How can a nanobody hold on to a helical surface where leucine and isoleucine side chains lie among charged and polar groups? Covering the oily patches can help, but shutting a polar group away from water without a partner has a cost. That is the problem posed by this site on an Xre family antitoxin from Roseibium. All structures and binding outcomes here are computed predictions, not measurements.

Target: MNFSDLEELWDTLTEARTRTRPEREQQILDKVEKFDSIHLLEDLLEQHFQTTSIKDISETDFDAATTLAWILIRRLRKSESGSVH

Starting nanobody: QVQLVESGGGVVQPGRSLRLSCAASGSTSSILLMGWYRQAPGKQRELVASILTEIGSTNYADSVKGRFTISRDNSKNTMYLQMNSLKPEDTAVYYCYASLLVRDSSGRRVTDQYWGQGTQVTVSS

This is the structural model for those sequences.
């Protein structure tokens, strides 16, 4: 990830922290569903946090879990723009 | 496609330290997260620590918090696990793990999972 990609991710995370937890959860779920990729989020959450649902993440782990989710969303956006159909 | 090679395991006395290394090679830019799992005889494999490779955010099992530290050297594609204050309960085979976002043969996005062969850590008097 280059410097401008890190800044973009950081800006996204900073803006998300201005929202309530239910709003942050729903924003993530809406974005991932747009790419038909809820199963990818569930897989990564299970691998990193041993849970399949963003809604079940502990308060102490929530910021890290949203970071994982936004990294996934960013990869999905880049993969789609580079894809044939 | 990545290859993961662990090193640094051994036999140590309780209260001592070890540092495990995991060198990654291949399509390492596709890695989303890396981690360490361990499996003791007769037990299920459990997560020890993981790190999000792009931003360095970490997570730890409760049993190792404050004693173990996961880190990564981006210039060497190497992940580390510093294990301090080791206890007999930490005895296990430790496996390096990486998860990649890739496309399968039909073009669908999937996570793909790669594991090292494991390195034995034994904590005994």
């Amino acid at each position: 990830m280059n410097f401008s990609d890190l800044e973009e991710l950081w800006d996204t995370l900073t803006e998300a922290r201005t929202r309530t937890r239910p709003e942050r959860e729903q924003q993530i779920l809406d974005k991932v569903e747009k790419f038909d990729s809820i199963h990818l989020l569930e897989d990564l959450l299970e691998q990193h946090f041993q849970t399949t649902s963003i809604k079940d993440i502990s308060e102490t782990d929530f910021d890290a879990a949203t970071t994982l989710a936004w990294i996934l969303i960013r990869r999905l956006r880049k993969s789609e723009s580079g894809s044939v159909h | 496609q990545v290859q993961l090679v662990e090193s640094g395991g051994g036999v140590v006395q309780p209260g001592r330290s070890l540092r495990l290394s995991c060198a990654a090679s291949g399509s390492t830019s596709s890695i989303l997260l890396m981690g360490w799992y361990r499996q003791a005889p007769g037990k299920q494999r459990e997560l020890v620590a993981s790190i999000l490779t792009e931003i360095g955010s970490t997570n730890y099992a409760d049993s190792v918090k404050g004693r173990f530290t996961i880190s990564r050297d981006n210039s060497k594609n190497t992940m580390y696990l510093q294990m301090n204050s080791l206890k007999p309960e930490d005895t296990a085979v430790y496996y390096c793990y990486a998860s990649l976002l890739v496309r399968d043969s039909s073009g669908r996005r999937v996570t793909d999972q790669y594991w090292g062969q494991g390195t034995q850590v034994t904590v005994s008097s």

Residues are numbered sequentially along each chain, without an antibody numbering scheme. Every substitution is in the binder, and each candidate is compared with the template, the best design so far.

What does Leu33Ile do in CDR1?

Result: It is predicted to be advantageous and enters the template. Leucine only grazes target Leu44, Gln47, His48 and Leu68, whereas isoleucine rests against Leu44. Branching nearer the backbone probably suits this spot, even though binder Ile31 and Tyr37 lose hydrogen bonds and binder Leu52 loses contact with target Ile71.

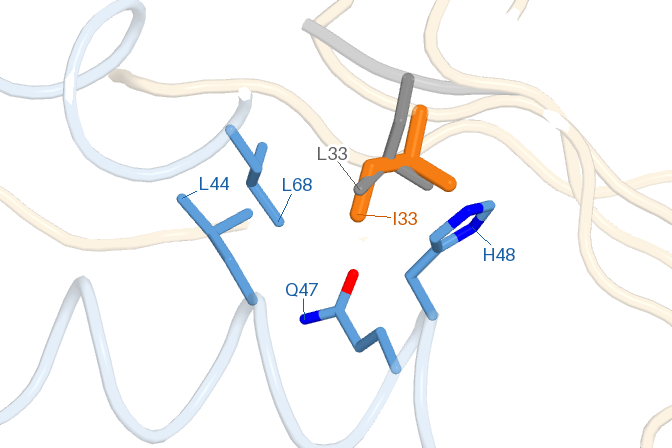
Leu33Ile near target Leu44, Gln47, His48 and Leu68, with the old side chain gray, the new one orange and target residues blue. Throughout, dashed lines are the polar contacts of just the one model drawn; some don't hold up in repeat predictions, and the text doesn't count them.

How does Asn59Leu fare in CDR2?

Result: The candidate ranks lower and is set aside. Asparagine hydrogen-bonds to the backbone of target His48. Leucine lies against His48 and Phe49 but cannot make that bond, and binder Ile33 shifts off target Leu44. The polar link appears more valuable than added nonpolar contact.

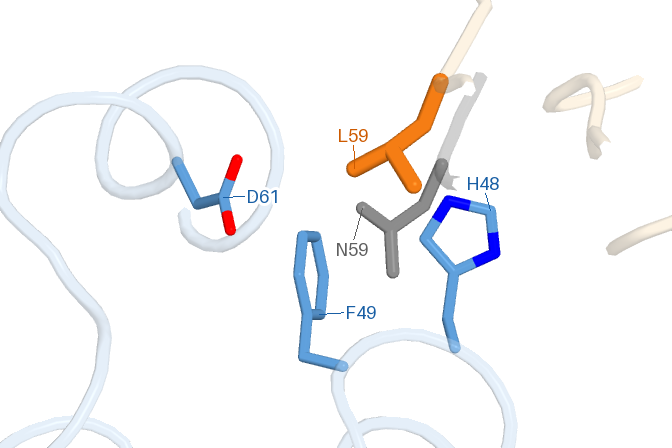
Asn59Leu beside target His48, Phe49 and Asp61.

What happens with Ile55Val in CDR2?

Result: It is predicted to be tolerated, and the template stays as it is. Valine keeps the contact with target Thr67 and also meets Ile71, while binder Ser30 loses a backbone hydrogen bond to target Arg75. Either branched side chain seems adequate here.

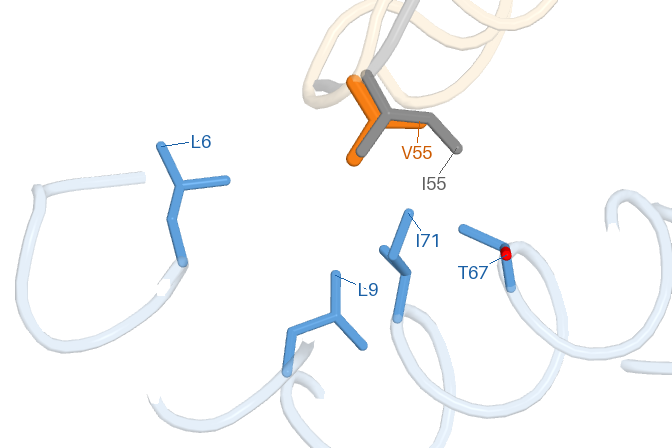
Ile55Val with target Leu6, Leu9, Thr67 and Ile71.

What follows from Ser30Gln/Arg109Trp, in CDR1 and CDR3?

Result: The pair is predicted to stabilize the complex, and both are carried forward. Gln30 makes the same backbone hydrogen bond to target Arg75 as serine. Trp109 gives up arginine's hydrogen bonds to target Leu76 and Ser79, lies against both residues and retains the backbone bond to His39. A broad ring plausibly suits this partly oily patch, but neither substitution is tested alone.

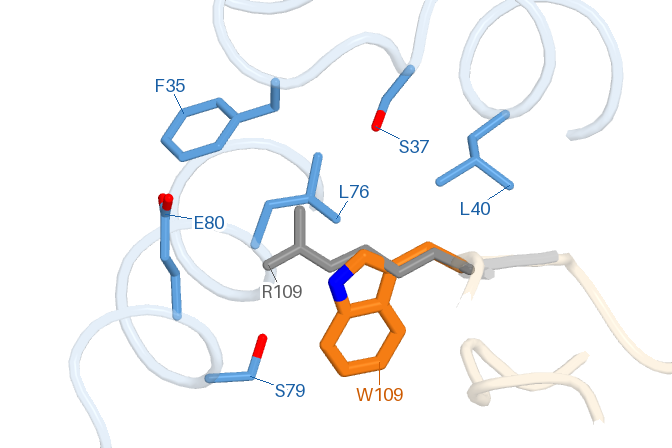
Arg109Trp among target Phe35, Leu40, Leu76, Ser79 and Glu80.

How does the complex respond to Thr58Tyr/Thr111Arg, in CDR2 and CDR3?

Result: This candidate is predicted to bind much more weakly and is dropped. Position 58 only brushes target His48, before and after. Thr111 hydrogen-bonds to target Asp43 and touches Leu44; arginine forms a salt bridge with Asp43 but trades Leu44 for Gln47. A compact residue may fit better there, although the tyrosine could also be responsible.

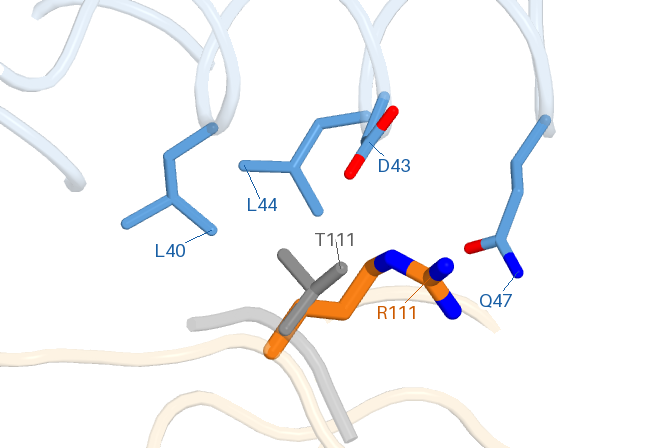
Thr111Arg near target Leu40, Asp43, Leu44 and Gln47.

What is the effect of Ile55Gly/Asn59Asp in CDR2?

Result: The pair is predicted to be severely damaging and is not kept. Glycine loses isoleucine's contact with target Thr67. Aspartate loses the hydrogen bond to the backbone of target His48 and brings a negative charge close to target Asp61. Lost packing and charge repulsion may both contribute, and their shares cannot be separated.

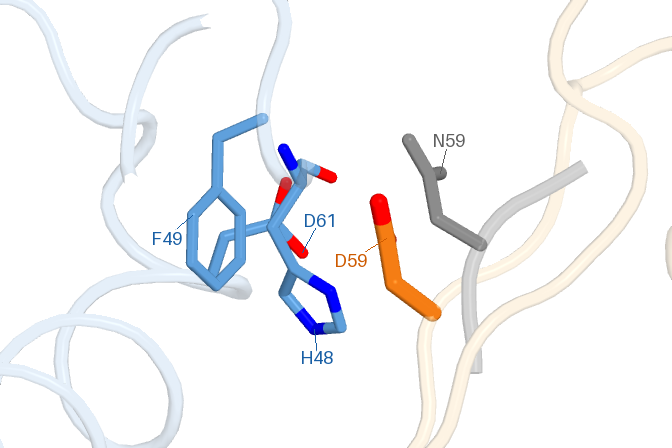
Asn59Asp next to target His48, Phe49 and Asp61.

How does Leu52Lys perform in CDR2?

Result: It ranks far lower, so leucine stays. Leu52 nestles among target His48, Phe49 and Leu68. With lysine the complex cannot be modelled reliably, leaving its contacts unknown. Placing a charge in this largely nonpolar hollow is the likely difficulty.

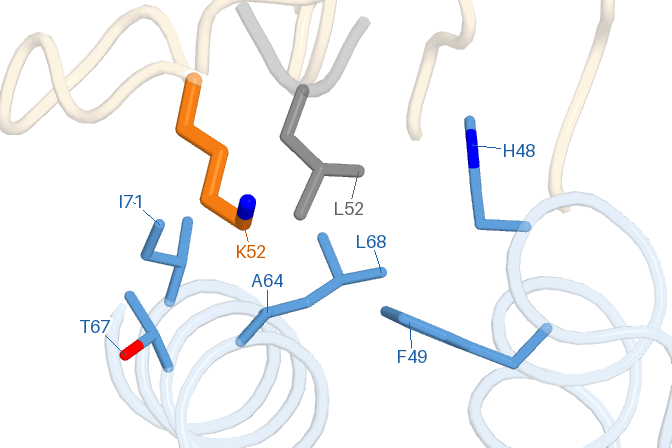
Leu52Lys with target His48, Phe49, Ala64, Thr67, Leu68 and Ile71.

What does Glu54Gln do in CDR2?

Result: The ranking is essentially unchanged, and the template keeps glutamate. Glutamine loses the salt bridge with target Arg75 but still leans on Met1 and Ile71. The charge pair seems to add little, perhaps because water competes for both partners.

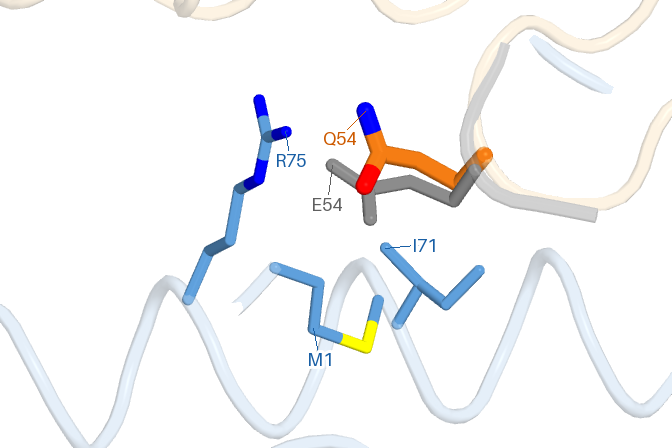
Glu54Gln near target Met1, Ile71 and Arg75.

What comes of Ser29Lys/Tyr97Asp, in CDR1 and CDR3?

Result: Together they are predicted to destabilize the complex greatly, and neither is adopted. In the template, the Ser29 backbone hydrogen-bonds to target Arg75, and Tyr97 bonds to target Gln47. The candidate has no dependable modelled arrangement. Lysine might be repelled by Arg75, or aspartate might fall short of Gln47, but the cause is unresolved.

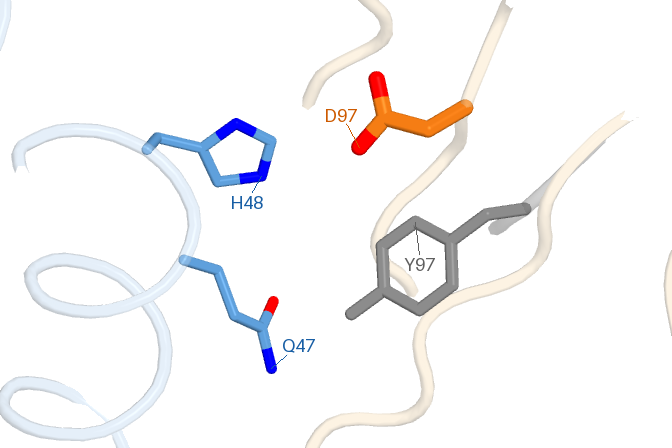
Tyr97Asp beside target Gln47 and His48.

How does Ile33Ser fare in CDR1?

Result: Much weaker binding is predicted, and isoleucine remains. Ile33 covers target Leu44 and Gln47, whereas the serine candidate's placement is too uncertain to interpret. Serine is probably too small and polar. Since leucine also trails isoleucine, both nonpolar bulk and shape seem to matter.

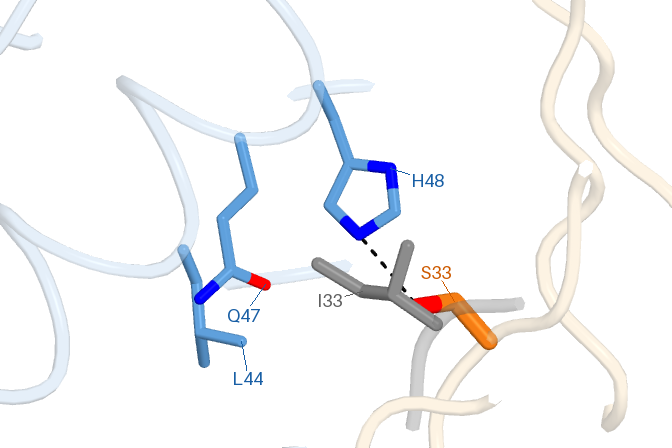
Ile33Ser with target Leu44, Gln47 and His48.

What happens with Ser50Tyr in CDR2?

Result: It is predicted to be highly damaging and is discarded. Serine's hydrogen bond to target His48 gives way to ring contact with that residue. Binder Ile33 also leaves target Leu44 and Gln47, and framework Leu47 leaves target Gln50, suggesting that the large ring pushes the binder out of position.

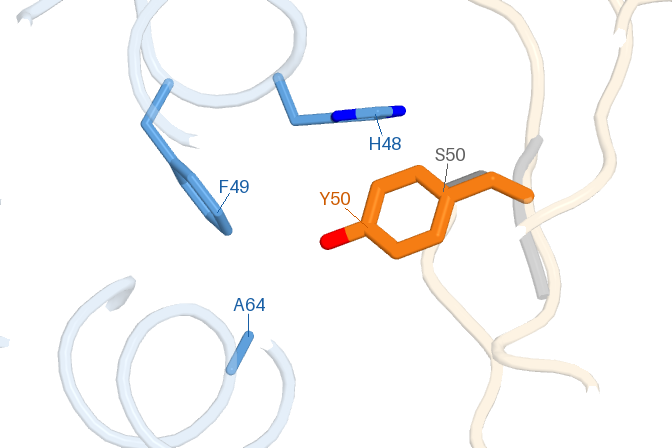
Ser50Tyr near target His48, Phe49 and Ala64, with the old binder laid onto the new pose.

What is the effect of Gln30Glu in CDR1?

Result: The substitution is predicted to be tolerated without clear gain, so glutamine stays. Glutamate keeps the backbone hydrogen bond to target Arg75 and adds a salt bridge to it. As at binder position 54, pairing charges with this arginine appears to count for little.

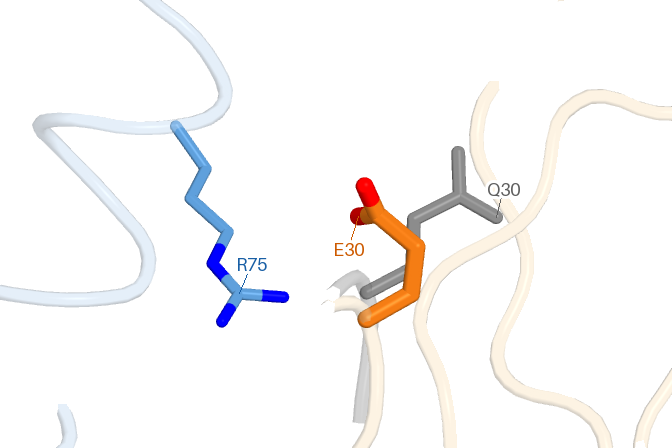
Gln30Glu beside target Arg75.

How does Ser57Val perform in CDR2?

Result: It ranks lower and is left out. Serine makes only glancing contact with target His48 and Ala64. Valine settles against Ala64, while binder Ile33 loses contact with target Gln47. Nonpolar contact with Ala64 alone seems insufficient, and valine offers nothing to nearby polar groups.

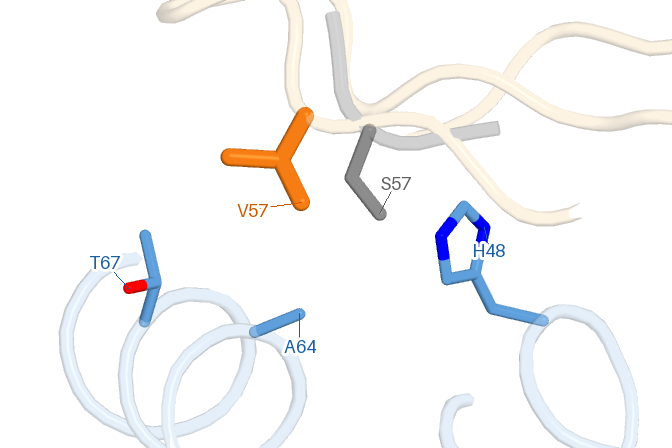
Ser57Val near target His48, Ala64 and Thr67.

What does Ser57His do at the same position?

Result: This candidate is predicted to bind more tightly and becomes the template. Where serine hardly engages, histidine hydrogen-bonds to target Asp61 and His48, the latter also through its own backbone, and rests on Phe49 and Ala64. A flat ring with polar nitrogens plausibly serves both characters of this patch, outweighing the lost contact between binder Leu47 and target Gln50.

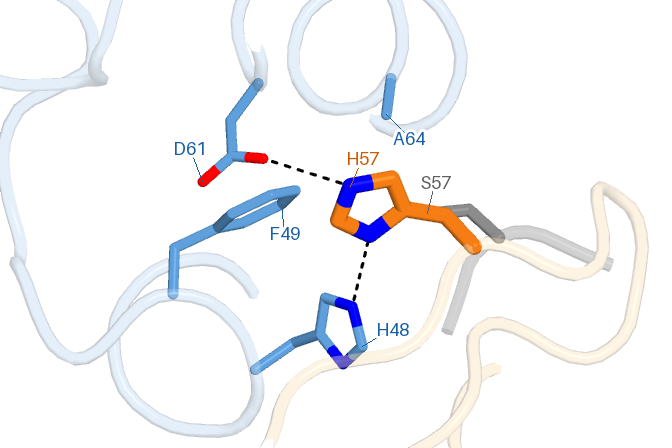
Ser57His among target His48, Phe49, Asp61 and Ala64.

What follows from His57Lys?

Result: It is predicted to destabilize the complex strongly, so histidine is retained. Lysine keeps only the contact with target Ala64, losing Phe49 and the hydrogen bonds to His48 and Asp61. Binder Leu52 also parts from Phe49. Despite the nearby aspartate, a flexible positive chain apparently cannot replace the ring's geometry.

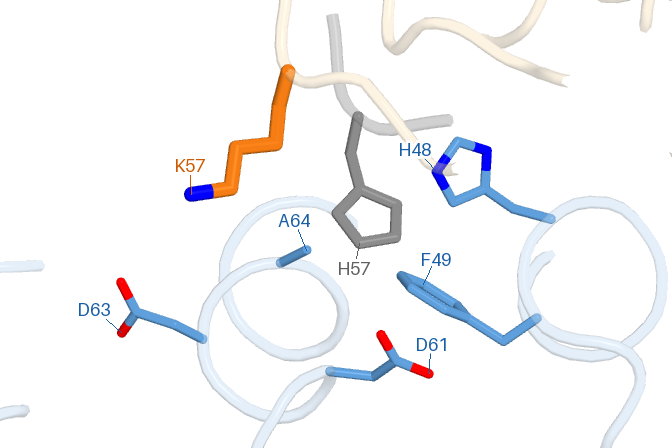
His57Lys with target His48, Phe49, Asp61, Asp63 and Ala64.

How does Arg103Leu fare in CDR3?

Result: It ranks about level, and the template keeps arginine. The hydrogen bond to target Ser79 is lost and leucine only skims that residue, so this bond seems dispensable.

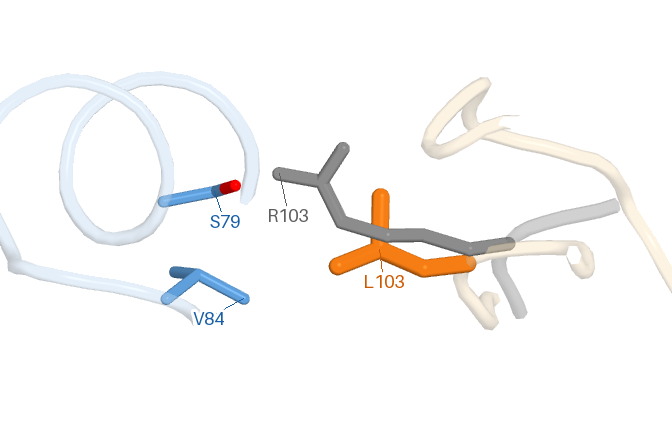
Arg103Leu near target Ser79 and Val84.

Which design ranks highest overall?

The best carries Ser30Gln/Leu33Ile/Ser57His/Arg109Trp. It ranks far above the starting nanobody, and its interface is modelled with confidence.

Final nanobody: QVQLVESGGGVVQPGRSLRLSCAASGSTSQILIMGWYRQAPGKQRELVASILTEIGHTNYADSVKGRFTISRDNSKNTMYLQMNSLKPEDTAVYYCYASLLVRDSSGRWVTDQYWGQGTQVTVSS

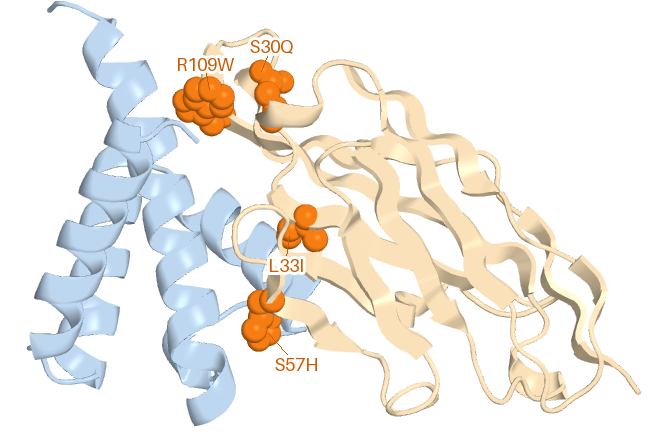
The final complex, with the target pale blue, the binder pale orange and side chains that differ from the start as orange spheres.

What does this target want from a binder?

The predictions favor an interface centered on target Leu44, His48 and Phe49. Binder position 33 needs a branched nonpolar side chain, with isoleucine the best tried, and position 52 suits leucine. Around target His48 they favor well-placed hydrogen bonding: a small serine at 50, asparagine at 59 and histidine at 57, which also reaches target Asp61. Tryptophan at 109, over target Leu40 and Leu76, is favored in combination with Gln30. Binder Tyr97 and Thr111 bond to target Gln47 and Asp43 and are sensible to keep, though each is changed only within a pair.

There is more freedom at binder positions 30, 54 and 103, where charge makes little predicted difference, and 55 accepts isoleucine or valine. The predictions argue against lysine at 52 or 57, valine at 57, serine at 33, a bulky ring at 50, and giving up the hydrogen bond at 59.